A nanobody against a Prevent-host-death family protein

The starting design was a 126-residue nanobody that set all three of its binding loops against a mostly helical surface of its target, a Prevent-host-death family protein from Actinomycetes. Every structure and binding effect described here came from computation, not experiment.

Target sequence: MITEEHVRDLLRPRDDEPVLVVVSGRARVIPASDLDTGDFRGALEVASAKDLERRIGTGSPSDQDITTLAGVLNTTVAELGA

Starting nanobody: EVQLVESGGGLVQPGGSLRLSCAASGFTLEWDDLIHWVRRAPGKGEELVARILLLLERTYYADSVKGRFTISADISKNTAYLQMNSLRVEDTAVYYCARDSAASGTPDIYTDDTHWGQGTLVTVSS

The predicted pose of the binder on its target:
């Protein structure tokens, strides 16, 4: 579901405050301004880059951190779909 | 050496409150940890009461406790908590905390790597 590529996209330097969502069974990284609009109406919000950076710091995550985050975020999706 | 130590159990009247603590010893709670509270009442199986994923503090509650119990964690104190309000006689049980890694991508607490506490007894009786 959530891949390391999604996590890298979520955490790279960006100005659009990206958010990881699940919509139609697929994970997407979108700008926060796109939440609840168009194709993303009703999307399940998994995590925002802002909240992750607050929790784990704003430095560059290691490759192991990226792998671990993908696993943790997949666990998050499972919990939200319970 | 690696342990979870529960505390805060005891005897309380119906309608009362208790706060359980789950202190990690020999390791540090981290953002990739999943903490569970599980209870076992006499003559009943285990019931998952609540869990918290520390990354974003996402929580899940059993329907039987929703609105009455609150799970939380404080990584700086290496401790997770269960605040239990509006207690009922049916909440009487031994309460266990458990820690697992959330990095697997599945929320399963029955693995060889799961750390369990020894439990704390909560008795709700008038």
């Amino acid at each position: 579901m959530i891949t390391e590529e999604h996590v890298r996209d979520l955490l790279r330097p960006r100005d659009d405050e990206p958010v990881l969502v699940v919509v139609s069974g697929r994970a997407r990284v979108i700008p926060a301004s796109d939440l609840d609009t168009g194709d993303f109406r009703g999307a399940l919000e998994v995590a925002s880059a802002k909240d992750l950076e607050r929790r784990i710091g704003t430095g560059s995550p290691s490759d192991q951190d990226i792998t671990t985050l993908a696993g943790v975020l997949n666990t998050t999706v499972a919990e939200l779909g319970a | 050496e690696v342990q979870l130590v529960e505390s805060g159990g005891g005897l309380v009247q119906p309608g009362g409150s208790l706060r359980l603590s789950c202190a990690a010893s020999g390791f540090t709670l981290e953002w990739d940890d999943l903490i569970h509270w599980v209870r076992r009442a006499p003559g009943k199986g285990e019931e998952l009461v609540a869990r918290i994923l520390l990354l974003l503090e996402r929580t899940y509650y059993a329907d039987s406790v929703k609105g009455r119990f609150t799970i939380s964690a404080d990584i700086s104190k290496n401790t997770a908590y269960l605040q239990m309000n509006s207690l009922r006689v049916e909440d009487t049980a031994v309460y266990y905390c458990a820690r697992d890694s959330a990095a697997s991508g599945t929320p399963d607490i029955y693995t060889d790597d799961t750390h369990w506490g020894q439990g704390t007894l909560v008795t709700v009786s008038s």

Residues are numbered sequentially along each chain, not by an antibody scheme. In the binder's CDR1, W31 and D32 leaned on the target around T68. CDR2 laid L53, L55 and L56 across a patch including target A47, L52, L69 and V72, flanked by salt bridges from binder R51 to target E79 and from binder E57 to target R55. CDR3 followed the helix bearing target G71 and T75, hydrogen bonding to both through its own backbone. Each trial altered the best design so far, called the incumbent, and was compared with it.

The first trial combined L53K and G105N. Binder L53 had rested on target V72 and T76, while the backbone of G105 had hydrogen bonded to target G71 and T75. The pair was predicted to be severely damaging and was dropped. No reliable binding arrangement emerged, so there were no new contacts to read. A buried charge or a crowded loop could each have been responsible.

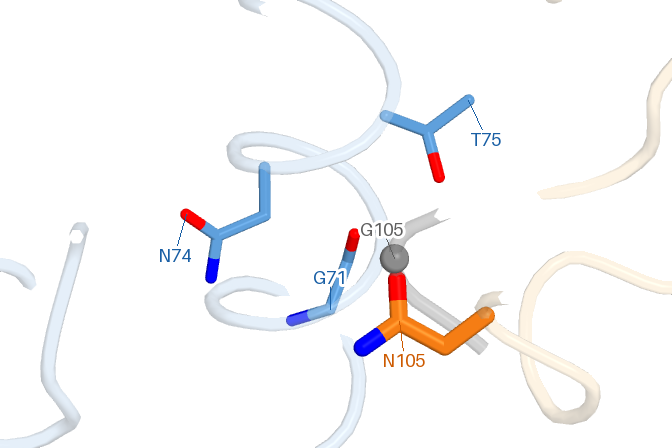
Binder G105N, laid onto the earlier design's pose, with the old residue in gray, the new side chain in orange and target G71, N74 and T75 in blue. Dashes in these pictures mark polar contacts in a single prediction; the text counts only contacts that most of the models share.

Trial 2 made the change L54H in CDR2, where the leucine had formed a backbone hydrogen bond to target R55. Predicted affinity fell, and leucine stayed. The histidine only grazed R55, while binder L55 lost target L69 and binder L56 lost target D51. The change probably unsettled the neighboring stretch of loop.

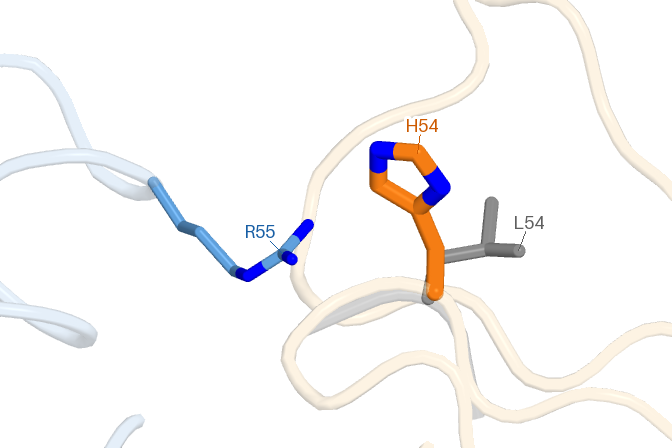
Binder L54H beside target R55.

In trial 3, P107S replaced a CDR3 proline that had lain against target T75, A78 and E79. It was predicted to be tolerated but was not adopted. Serine kept only faint contact with A78 and E79, suggesting that the proline's packing contributed little.

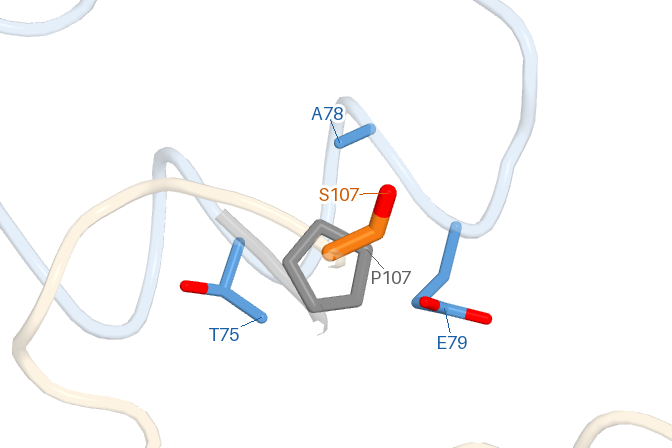
Binder P107S with target T75, A78 and E79.

Trial 4 tested L53I, exchanging the leucine on target V72 and T76 for its isomer. The variant ranked better and became the incumbent. Isoleucine sat farther along the helix, on target T75, T76 and E79. Binder Y60 also reached E79, although binder A102 stopped packing against T75. Branching closer to the backbone may have fitted this surface better while keeping the position hydrophobic.

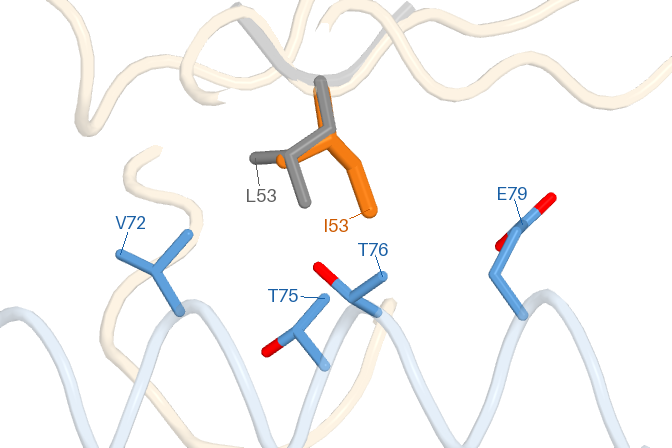
Binder L53I with target V72, T75, T76 and E79.

Trial 5 paired D100S with T106S in CDR3. Binder D100 had made no lasting contact with the target, and T106 had formed a backbone hydrogen bond to target T75. The result was a predicted gain, and both serines were carried forward. S100 still had no steady partner and S106 kept the bond, while packing on target E79 passed from binder R51 to P107. These contacts did not explain the gain, and neither change could be credited alone.

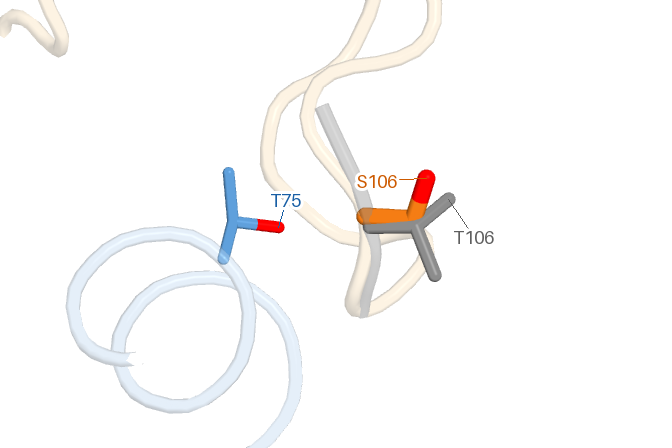
Binder T106S next to target T75.

Trial 6 brought together W31L and G105L. The binder's tryptophan had covered target I56, T68 and L69, and its glycine had bonded to target G71 and T75. Predicted affinity fell steeply, so the incumbent stood. L31 settled on target R55 and I56, L105 merely brushed T75, and binder S106 lost its bond to T75. Either a smaller side chain in CDR1 or added bulk in CDR3 might have caused this; the trial alone could not separate them.

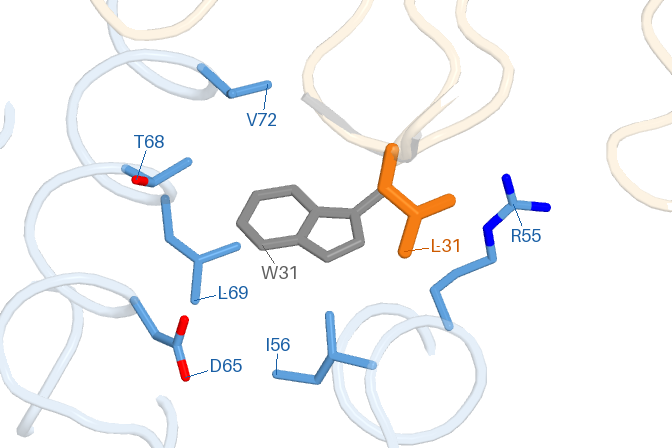
Binder W31L among target R55, I56, T68 and L69.

In trial 7, E57D shortened the CDR2 side chain that had formed a salt bridge with target R55. The variant ranked level with the incumbent, which was retained. Aspartate made the same bridge, so the exact reach of the acid seemed unimportant, perhaps because arginine is long and flexible.

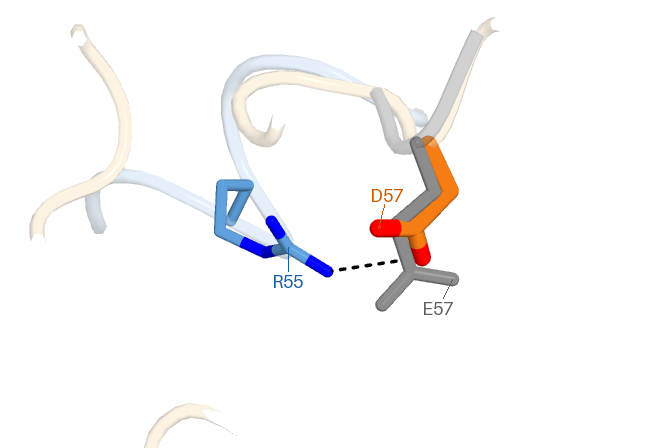
Binder E57D facing target R55.

Trial 8 introduced L56D, where the binder's leucine had nestled against target A47, D51 and L52. This was predicted to be damaging and was set aside. Aspartate made only glancing contact with target V46, R55 and T76, although binder R58 picked up target L80. A carboxylate was probably ill suited to a largely nonpolar patch that already had an acidic residue in D51.

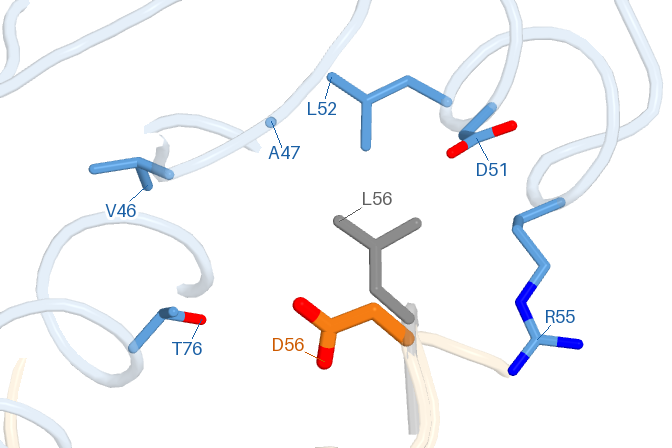
Binder L56D with target V46, A47, D51, L52, R55 and T76.

Trial 9 made the change R58K. This CDR2 arginine had hydrogen bonded to the backbone of target V46, in a strand, and leaned on target T76. Predicted affinity held steady, and the incumbent was unchanged. Lysine kept the T76 contact without the hydrogen bond, which implied that the bond was worth little on balance.

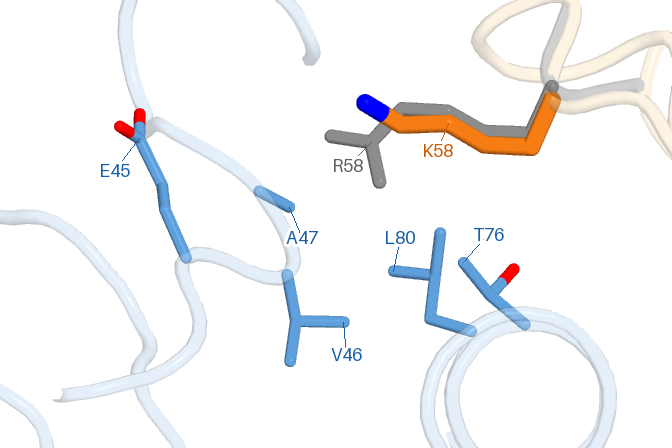
Binder R58K near target V46, T76 and L80.

Trial 10 turned to CDR1 with D32I, replacing an aspartate that had touched target T68. It brought a predicted loss and was not kept. Isoleucine reached both T68 and V72 of the target, while in CDR3, A103 lost T68 and A102 regained packing on target T75. The new side chain may have competed with CDR3 for room, though the contacts gave no clear explanation.

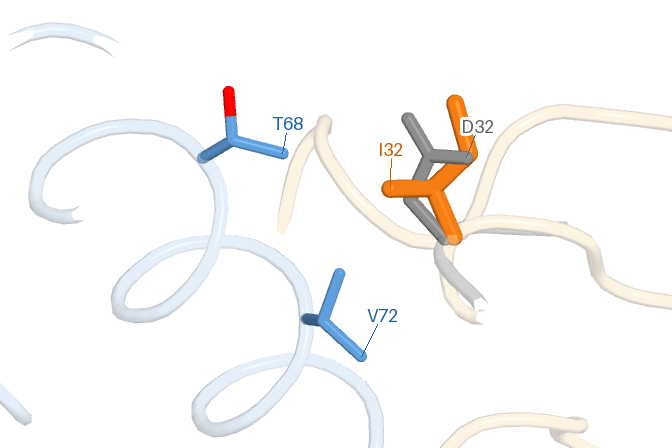
Binder D32I with target T68 and V72.

In trial 11, P107I put a branched hydrophobic residue in place of the proline, which by then lay on target T75 and E79. The ranking hardly moved, and proline remained. Isoleucine touched only E79. Together with the serine result, this suggested a permissive position.

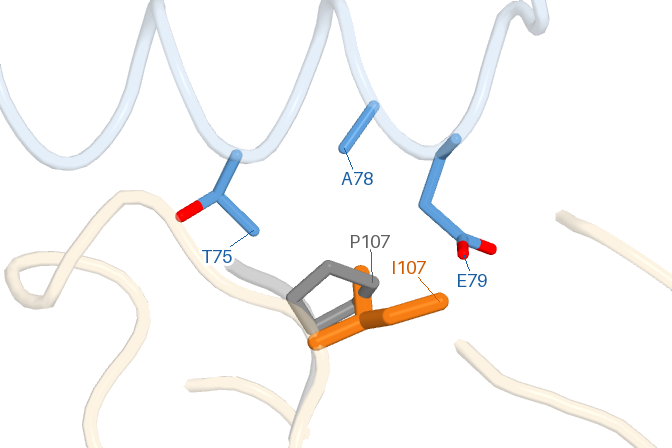
Binder P107I alongside target T75, A78 and E79.

Trial 12 combined L56N and P107T. Binder L56 had contacted target A47, D51 and L52, and P107 had contacted target T75 and E79. The variant ranked worse and was discarded. Asparagine left the leucine's patch to hydrogen bond with target T76, threonine scarcely met the helix, and binder R58 lost its bond to target V46. The earlier single changes made position 56 the likelier cause, but neither of these substitutions was tested alone.

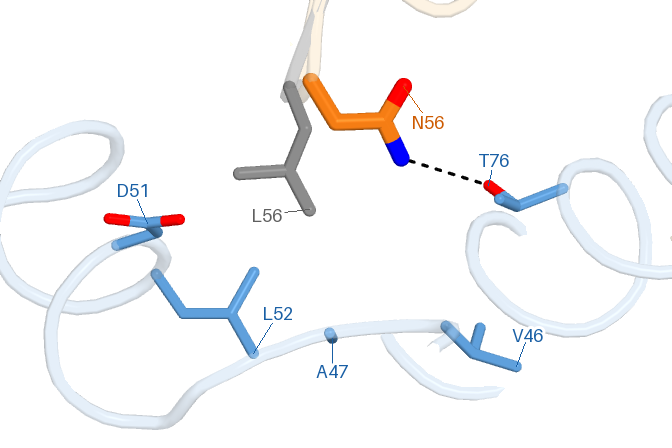
Binder L56N with target A47, D51, L52 and T76.

Trial 13 tested W31L by itself, removing the ring that had spanned target I56, T68 and L69. The change was predicted to be tolerated, though the incumbent kept its tryptophan. Leucine again lay on target R55 and I56, apparently an adequate substitute. This pointed to G105L, alone or in combination, as the source of the large loss in trial 6. Glycine, having no side chain, probably let the CDR3 backbone come close enough to bond with the helix.

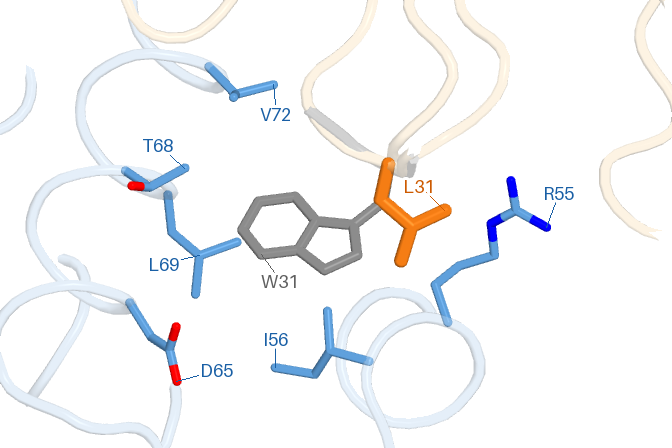
Binder W31L with target R55, I56, D65, T68, L69 and V72.

In trial 14, R58V placed a short nonpolar side chain where arginine had bonded to the backbone of target V46 and touched T76. Predicted affinity rose, and the variant became the incumbent. Valine gave up the hydrogen bond and fitted against target T76, E79 and L80. Since lysine had shed the same bond without benefit, the gain plausibly came from compact hydrophobic packing near the end of the helix.

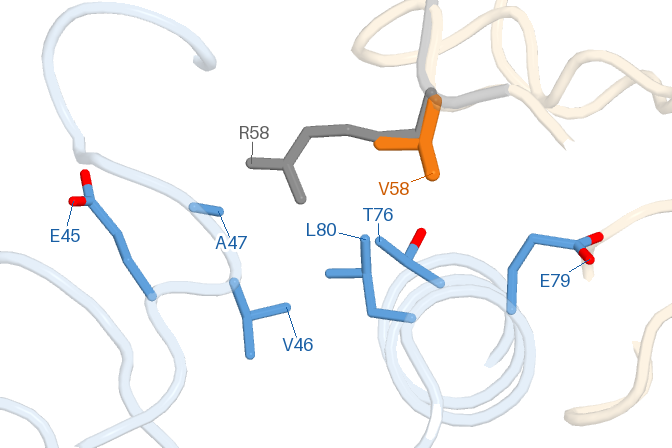
Binder R58V with target V46, T76, E79 and L80.

Trial 15 made the change A102N in CDR3. The alanine had sat on target V72 and formed a backbone hydrogen bond to target T75. A large predicted loss followed, and alanine stayed. Asparagine touched and hydrogen bonded to T75 but no longer covered V72; farther off, binder W31 gained target D65 and binder L56 lost target D51. A larger, polar group probably could not occupy the space that suited a methyl.

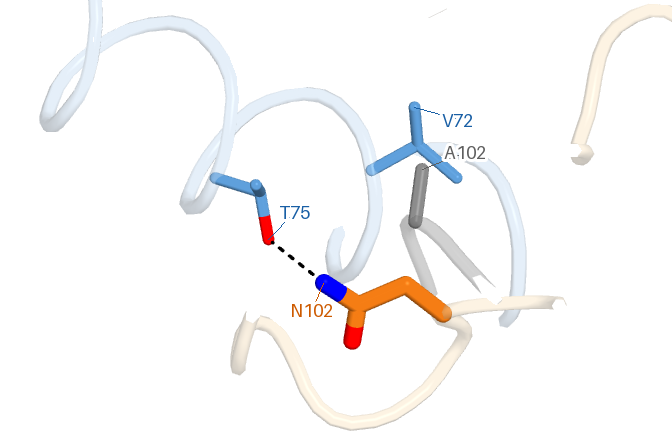
Binder A102N beside target V72 and T75.

Trial 16 joined L34I in CDR1 with L55G in CDR2. Binder L34 had only skimmed target T75, whereas L55 had lodged among target L52, L69, V72 and L73, with a backbone hydrogen bond to target R55. The pair ranked far worse and was dropped. I34 remained marginal, G55 made just fleeting contact with target R55 and I56, and binder L54 lost its bond to R55. Emptying the hydrophobic pocket was the likely cause, although a contribution from L34I could not be excluded.

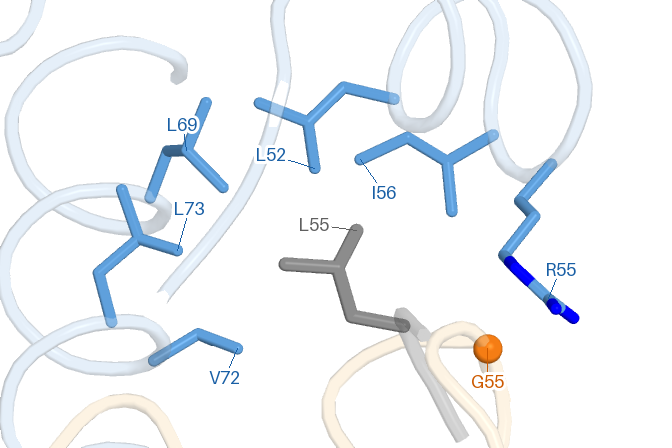
Binder L55G amid target L52, R55, I56, L69, V72 and L73.

In trial 17, I53P replaced the isoleucine lying along target T75, T76 and E79. It was predicted to be highly damaging, and the incumbent stood. Proline hardly reached T76, while binder L54, L56 and Y60 lost their contacts with target R55, D51 and E79, respectively. Proline restricts the backbone and lacks an amide hydrogen, so it may have distorted CDR2 as well as removing packing.

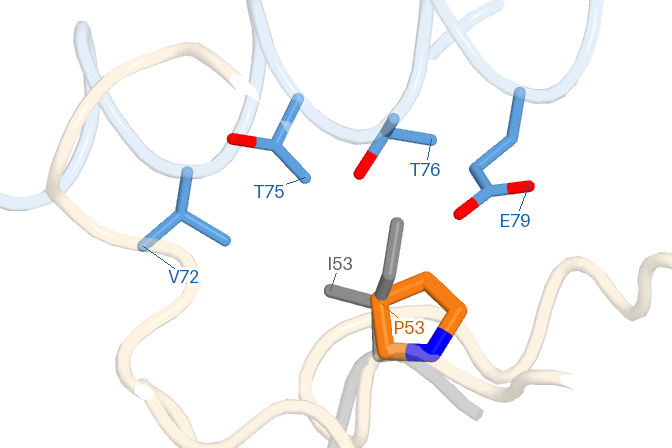
Binder I53P with target V72, T75, T76 and E79.

Trial 18 tested L55Q, putting a polar side chain of similar size where leucine had contacted target L52, L69, V72 and L73. Predicted affinity fell sharply, and leucine was retained. Glutamine hydrogen bonded to the backbone of target D51 and lay against R55 and V72, leaving the three target leucines. Binder L54 also lost its bond to R55. As with glycine here, failure to fill the hydrophobic pocket seemed the best explanation.

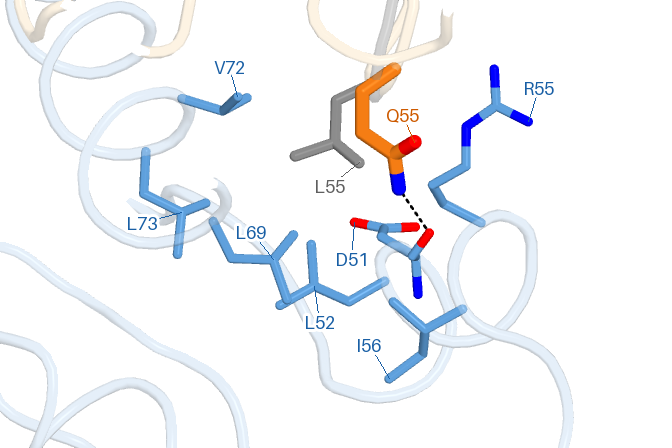
Binder L55Q among target D51, L52, R55, L69, V72 and L73.

The best design overall was the incumbent from trial 14, carrying L53I, R58V, D100S and T106S. It ranked far better than the starting nanobody, and its interface was predicted with confidence.

Final nanobody: EVQLVESGGGLVQPGGSLRLSCAASGFTLEWDDLIHWVRRAPGKGEELVARIILLLEVTYYADSVKGRFTISADISKNTAYLQMNSLRVEDTAVYYCARSSAASGSPDIYTDDTHWGQGTLVTVSS

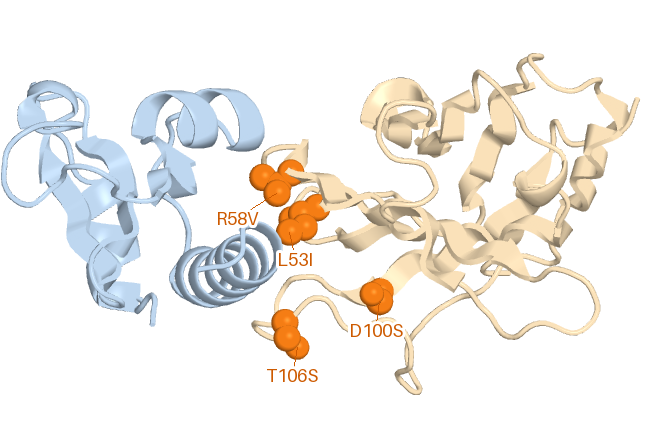
The whole final complex, with the target in pale blue, the binder in pale orange and the side chains that differ from the start as orange spheres.

Against this target, the predictions favored a binder with a hydrophobic CDR2. That meant leucine at 55 for the pocket formed by target L52, L69, V72 and L73, leucine at 56 against target A47 and L52, and the branched I53 and V58 along the helix around target T76 and E79. Binder L54, with its backbone bond to target R55, was preferred to histidine. In CDR3 they favored small residues, alanine at 102 and probably glycine at 105, with the backbone close to target G71 and T75. The serines at 100 and 106 were predicted to be advantageous as a pair.

The binder had more freedom at 107, and accepted leucine at 31 and either acid at 57 opposite target R55. The predictions argued against polar or charged residues at binder positions 55 and 56, proline at 53, added bulk at 102 or 105, and isoleucine in place of D32. Wherever a variant traded its hydrophobic packing for a new side-chain hydrogen bond, predicted affinity fell.